Mutants of a minibinder against NusB

The target was the transcription antitermination factor NusB from the Microgenomates group.

Target sequence: MKSKNDPRHQQRIKSIQALFAWGITGNLDDDTISPVIGEISKIDDLIKTAAPKWPIEQINKVELAILRYAIWELKNQPQTPPKVIIDEAIEISKEFCDTNSSAFVNAVLGNIYKKQNG

Starting binder sequence: MTKAEKIAELTALFERVFDEQGAAPDPLRAGFSPEEFARDEAGFRRFAGQALQQVIERLRAKP

The two are predicted to dock like this:
């Protein structure tokens, strides 16, 4: 996978950063994430179910933004293979977070994907 | 409020969120050395700074 030079990888980072900023400011300043925000309650419920030990407010805000966007893609982008979505989320977490973050992201998304398809 | 004042307010808000994240326990990071924590903070700061810059750019583009 050509993630580092892939325009789709860079666009995901920008979208995740917009979602992170929305989580901080409460202001929607990037219309590209409006569909994600429209489903945020359902997305957050999936996170809570997959990671019941971690209240949303205790999850690292970068990890939370990564999870929220990836879950929205899993639900709403059937043309994108789920493995690509999950691998991209892991790569982004490695780029800006740490190994523990990428393991957490992998476990949460894997759980959600299995439930949606199991 | 002027754009410059809004930008300063947004910058302060992002810095407060960073400080709160750095102070709050992260159960997945229990047992991290101070050096490992610092590396995580650098990545977070880079991500948050890029996010803030996007907000600022959109604000400056508005009439």

All structures and all changes in binding described here came from prediction, not from measurement.

The first mutant, p.Val55Pro, was expected to reduce affinity greatly relative to the starting design, which served as the template (the best design so far) until a mutant surpassed it. Val55, in the binder's second helix, only grazed target Ala21 and Asp29, yet with proline there the binder could not be placed reliably. Proline lacks the amide hydrogen that a helix needs, so the likely cause was a distorted backbone.

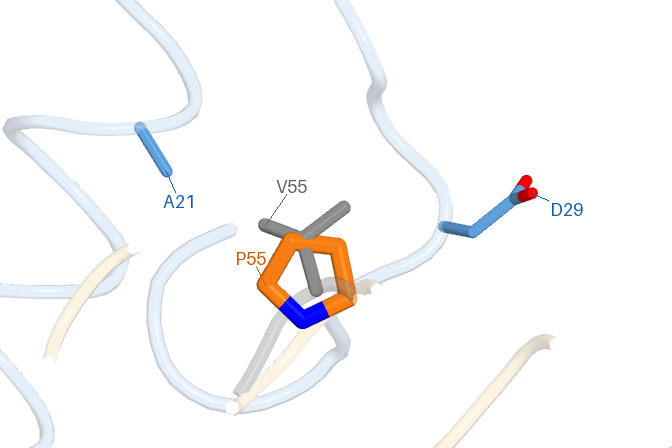
The site of p.Val55Pro, with the old side chain in gray, the new one in orange, and target Ala21 and Asp29 in blue. Only one of the repeated predictions is pictured each time, with dashes for its possible hydrogen bonds; the description keeps to bonds found in a majority of the models.

For p.Phe47Gln, the predicted effect was strongly negative. In the template, Phe47 of the second helix lay against target Ile16, Gln17, Phe20, Val62 and Phe96, and its backbone formed a hydrogen bond to that glutamine. The mutant had no dependable binding mode. A flexible, polar amide was presumably a poor substitute for an aromatic ring in such nonpolar surroundings.

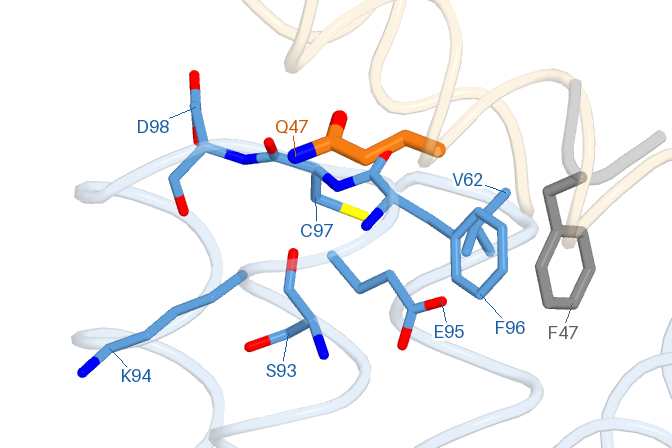
The p.Phe47Gln mutant superimposed on the template's pose, with target Val62 and Ser93 through Asp98.

The pair p.Pro27Gln + p.Phe47Asn was expected to reduce affinity sharply. It removed both the binder loop proline that rested on target Trp54 and the ring at position 47, and no credible complex emerged. Given the preceding mutant, a polar residue at 47 could have been enough to explain this, and the cost of losing the proline remained unknown.

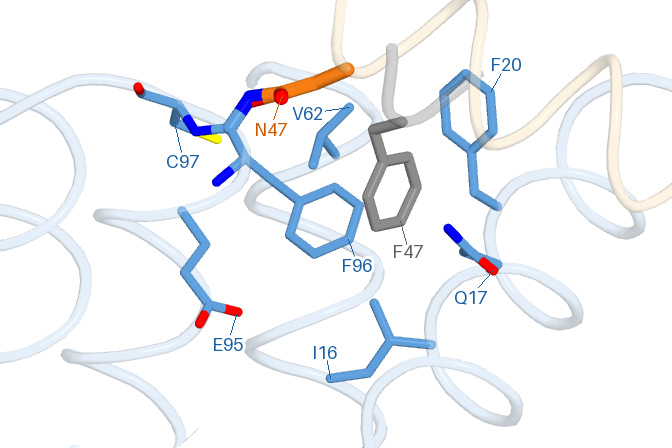
The p.Phe47Asn mutation among target residues including Ile16, Gln17, Phe20, Val62 and Phe96.

With p.Arg46Ala + p.Ala48Phe, a large negative effect was predicted. In the second helix, binder Arg46 had bonded to the backbone of target Glu95 and leaned on Phe96, while binder Ala48 had touched target Phe20. The mutant's position on the target was too uncertain for contacts to show which mutation was responsible, or whether it took both.

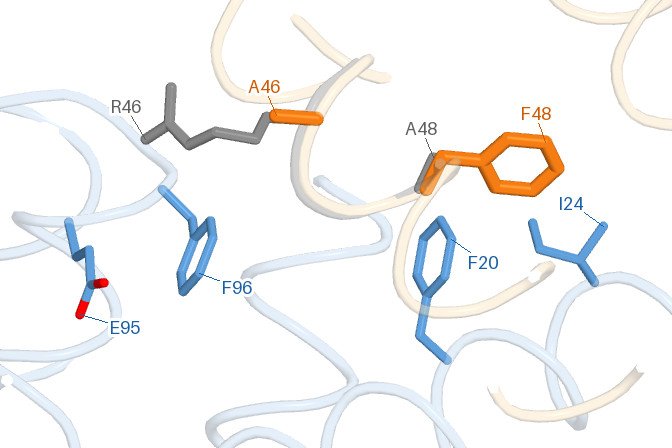
The sites of p.Arg46Ala + p.Ala48Phe, with target Phe20, Ile24, Glu95 and Phe96.

The mutant p.Phe47Leu + p.Ala51Gln was expected to lose much of the template's affinity. No trustworthy arrangement of the two chains was found. Leucine kept binder position 47 hydrophobic but lacked the broad face of the ring, and glutamine put a longer, polar side chain where binder Ala51 had fitted against target Gln17 and Phe20. Either might have spoiled the fit of the second helix.

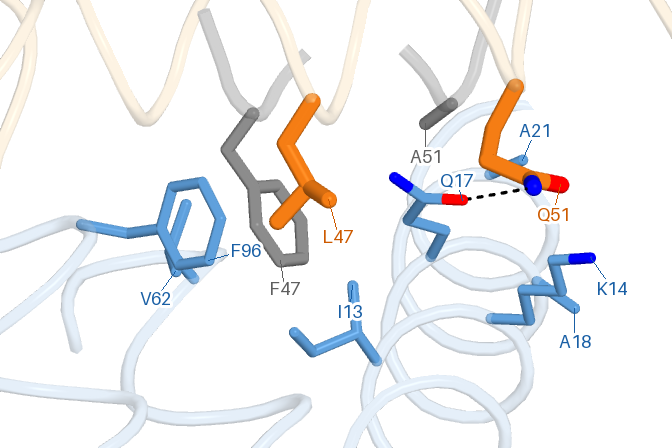
The sites of p.Phe47Leu + p.Ala51Gln, with target residues including Gln17, Ala18, Ala21, Val62 and Phe96.

Next came p.Arg46Leu, which left predicted affinity about the same and was not kept. Leucine gave up the arginine's hydrogen bond to the backbone of target Glu95 but still lay against target Phe96. This suggested that neither the charge nor the hydrogen bond was essential at this position.

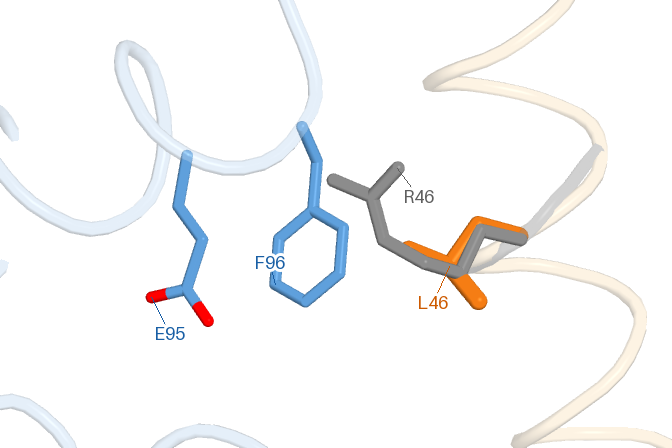
The p.Arg46Leu mutation beside target Glu95 and Phe96.

The predicted effect of p.Gln21Asn was neutral, and the template stood. Gln21, in the binder's first helix, had touched target Asn60 and Lys61 and bonded to the lysine's backbone. Asparagine, one methylene shorter, scarcely reached the lysine, so those contacts apparently contributed little.

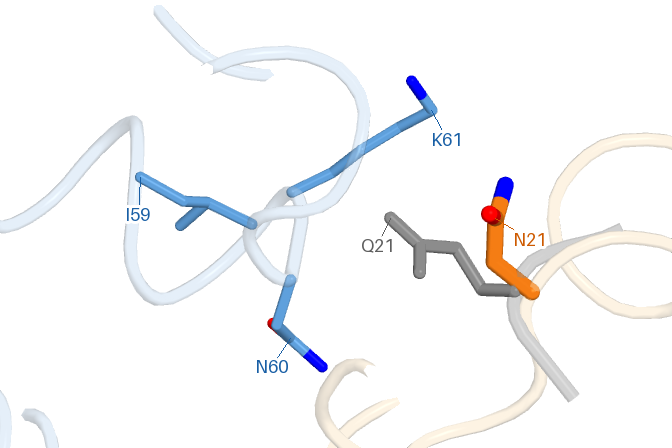
The p.Gln21Asn mutation with target Ile59, Asn60 and Lys61.

Combining p.Arg29His + p.Gln54Asp was expected to reduce affinity. Arg29, in the binder's loop, had formed salt bridges with target Glu63 and Asp98 and a hydrogen bond with Ser101, whereas the shorter, mostly uncharged histidine found no lasting partner. In the second helix, position 54 traded a hydrogen bond to target Gln17 for a salt bridge to target Lys14. The whole binder also shifted: its Phe14 left target Phe20, Ala21 and Ile24, while its Leu10 and Val55 met target Thr25 and Leu28, respectively. The new contacts seemed not to repay the losses, although the two mutations could not be judged separately.

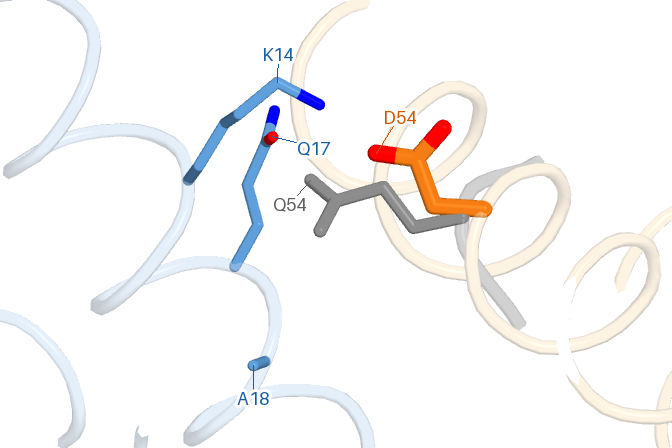
The p.Gln54Asp mutation with target Lys14, Gln17 and Ala18.

The double mutation p.Phe32Tyr + p.Ala48Tyr was expected to enhance affinity greatly, and this mutant replaced the starting design as the template. In the binder's loop, Phe32 had rested on target Asn100; tyrosine, with its added hydroxyl, lay against target Asp98 and formed a hydrogen bond to it. Binder Tyr48 kept the alanine's contact with target Phe20 and extended to Val62. Elsewhere, binder Phe44 gained contact with target Cys97 and binder Gln54 bonded to the backbone of target Lys14, while the salt bridge from binder Arg29 to Asp98 and the backbone bond from binder Phe47 to target Gln17 were lost. Fuller cover of the hydrophobic patch and the new polar contacts were both plausible causes, and neither tyrosine could be credited alone.

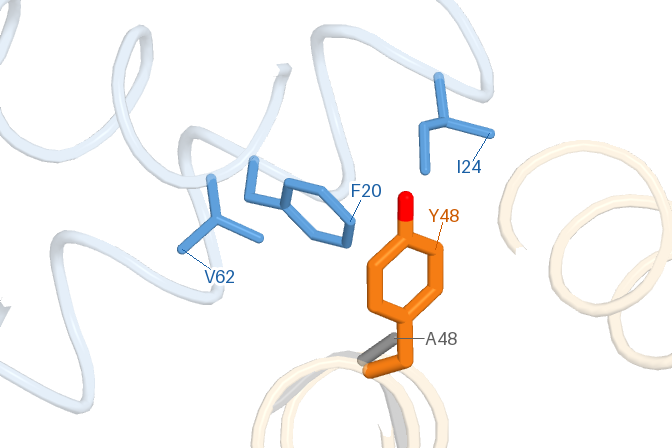
The p.Ala48Tyr mutation with target Phe20, Ile24 and Val62.

For p.Phe44Gln the predicted effect was positive, and the mutation was carried forward. Like the phenylalanine before it in the second helix, glutamine touched target Val62 and Cys97 and shared a backbone hydrogen bond with target Phe96. It also bonded to target Asn60, which a phenyl ring could not do. Binder Leu28 gained a backbone bond to target Asn100, and binder Asp40 eased away from target Asp98. Position 44 appeared to lie at a polar rim of the hydrophobic patch, where a side chain able both to pack and to form hydrogen bonds was useful.

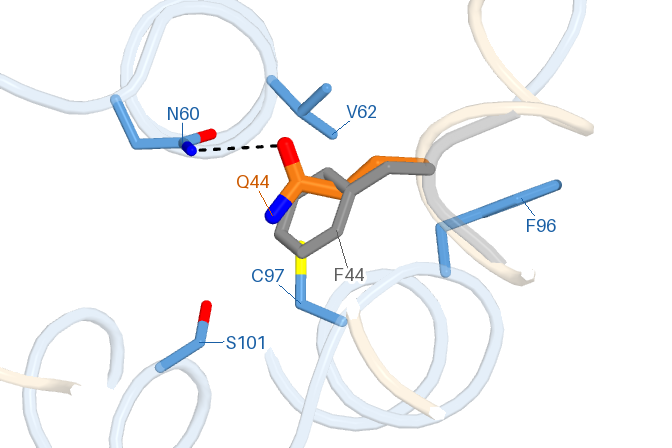
The p.Phe44Gln mutation with target Asn60, Val62, Phe96, Cys97 and Ser101.

Introducing p.Asp40Phe was expected to enhance affinity, making this mutant the next template. Asp40 of the second helix had only brushed target Phe96, Cys97 and Asp98, whereas the phenylalanine settled against the latter two. Binder Arg29 recovered its salt bridge to Asp98, and binder Gln44 added a bond to the backbone of Phe96 while losing contact with Cys97. Binder Tyr32 no longer packed against target Asn100. The benefit may have come from the ring's added surface, from removing a negative charge near an acidic target residue, or from both.

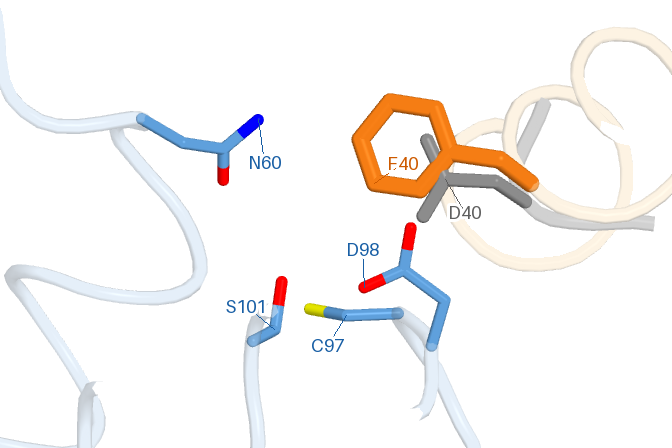
The p.Asp40Phe mutation with target Asn60, Cys97, Asp98 and Ser101.

With p.Leu28Arg, no appreciable change in affinity was predicted, so leucine stayed. This binder loop residue had lain against target Trp54 and Phe104. Arginine kept the Trp54 contact and the backbone bond to target Asn100, packed against that asparagine, and formed a salt bridge with target Glu63. However, it lost Phe104, and binder Pro27 parted from Trp54. The added charge pair seemed roughly to offset the lost nonpolar contact.

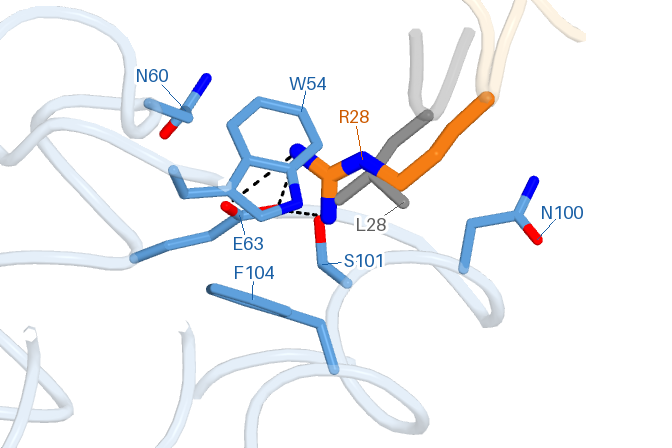
The p.Leu28Arg mutation with target residues including Trp54, Glu63, Asn100 and Phe104.

The mutant p.Arg46Ala + p.Gln54Met had a negative predicted effect and was set aside. Alanine retained neither of the arginine's contacts with target Glu95 and Phe96. Methionine lay against target Gln17 and Ala18 but lacked the glutamine's hydrogen bonds to target Gln17 and the Lys14 backbone, and binder Arg58 drew away from target Asp29. Since position 46 had already tolerated leucine, the lost bonds at 54 were a reasonable suspect, though not an isolated one.

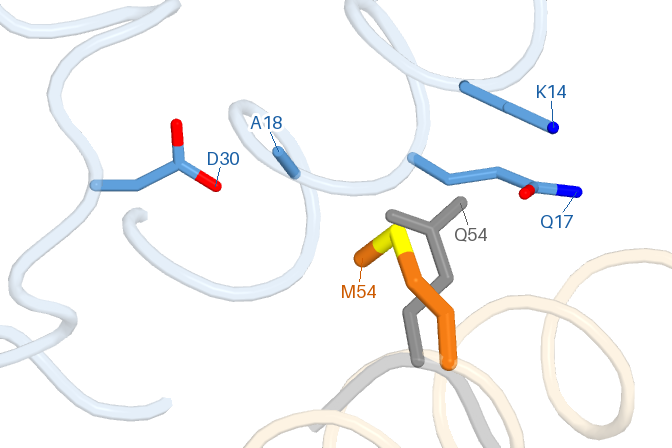
The p.Gln54Met mutation with target Lys14, Gln17, Ala18 and Asp30.

Together, p.Arg29Leu + p.Phe40Gln were expected to reduce affinity, and neither was retained. Glutamine at binder position 40 still touched target Cys97 and Asp98, but leucine at 29 replaced none of the arginine's links to target Glu63, Asp98 and Ser101. Binder Pro27 and Leu28 also lost target Trp54, and Leu28 lost target Phe104, although binder Tyr32 regained its packing on target Asn100. The arginine may have held the loop against the target, but a cost from removing the ring at 40 could not be excluded.

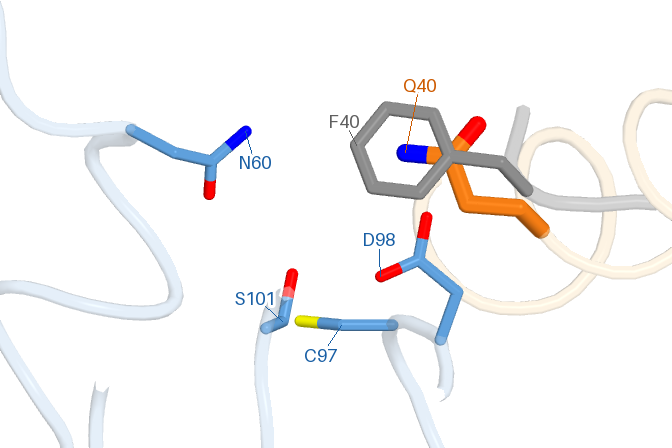
The p.Phe40Gln mutation with target Asn60, Cys97, Asp98 and Ser101.

The truncation p.Arg58Ala made little difference to predicted affinity and was not adopted. Near the end of the second helix, the arginine had touched target Asp29 and Asp30 and formed a salt bridge with the latter, whereas alanine merely skimmed Asp29. Salt bridges at the edge of an interface compete with water and often add little, which may have been the case here.

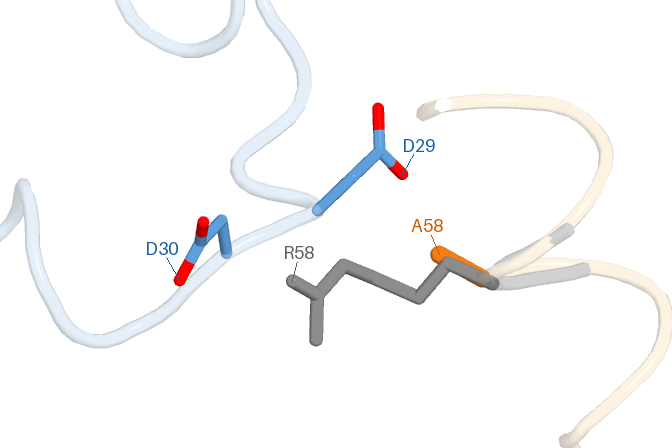
The p.Arg58Ala mutation beside target Asp29 and Asp30.

For p.Arg46Ala + p.Tyr48Phe, the predicted effect was about neutral, leaving the template unchanged. Binder Ala46 lost the bond to target Glu95 and hardly touched Phe96. Binder Phe48 covered target Phe20 and Val62 as tyrosine had, and binder Gln21 gained packing against target Lys61. The ring at 48 therefore seemed to matter more than its hydroxyl. The same Ala46 and Phe48 had been strongly unfavorable in the starting design, so their effect apparently depended on the residues at binder positions 32, 40 or 44, in a way the contacts did not explain.

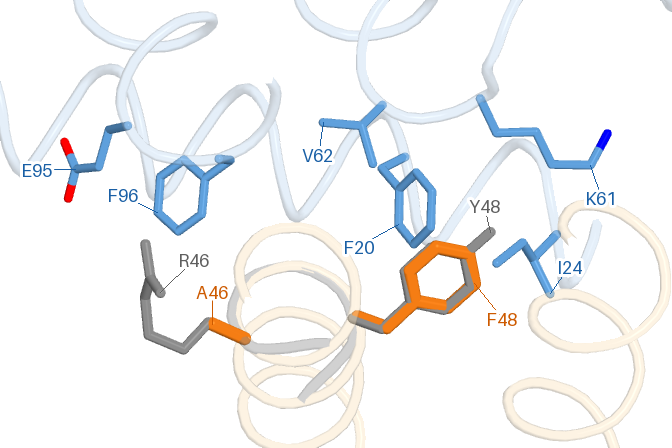
The sites of p.Arg46Ala + p.Tyr48Phe, with target residues including Phe20, Val62, Glu95 and Phe96.

The mutation p.Val17Gln was expected to leave affinity essentially as it was, and the template kept valine. In the binder's first helix, valine had touched target Ile24 and Lys61, and glutamine held on to Ile24 alone. The position seemed able to accept a polar side chain and to do without the lysine contact.

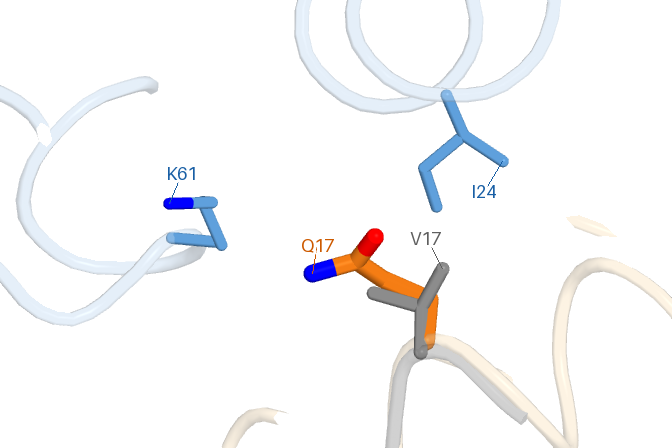
The p.Val17Gln mutation with target Ile24 and Lys61.

The best design overall carried p.Phe32Tyr + p.Asp40Phe + p.Phe44Gln + p.Ala48Tyr. Its interface was modelled with confidence, and its predicted affinity was far better than that of the starting design.

Final binder sequence: MTKAEKIAELTALFERVFDEQGAAPDPLRAGYSPEEFARFEAGQRRFYGQALQQVIERLRAKP

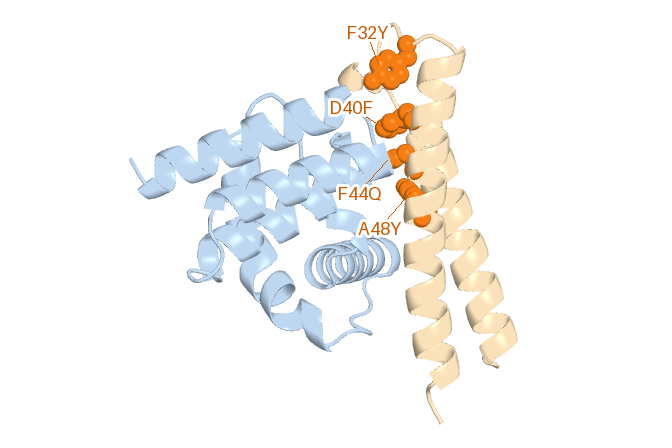
The whole final complex, with the target in pale blue, the binder in pale orange, and the side chains that differ from the start as orange spheres.

Taken together, the predictions favored a binder whose second helix covered the target's hydrophobic patch of Ile16, Phe20, Val62 and Phe96. Phenylalanine at binder position 47 was central, accompanied in the best design by a small alanine at 51 and an aromatic ring at 48, whose value depended on its context. At the rim they favored glutamine at 44, reaching target Asn60, and phenylalanine over aspartate at 40, beside target Cys97 and Asp98. On the evidence of paired mutations only, they also favored arginine at 29 for target Glu63 and Asp98, tyrosine at 32 for Asp98, and glutamine at 54 for target Lys14 and Gln17.

Binder positions 17, 21, 28, 46 and 58 each accepted a substitution with little predicted change. The predictions argued against proline within the second helix, a polar residue in place of Phe47, and combinations that stripped the polar contacts from binder Arg29 or Gln54.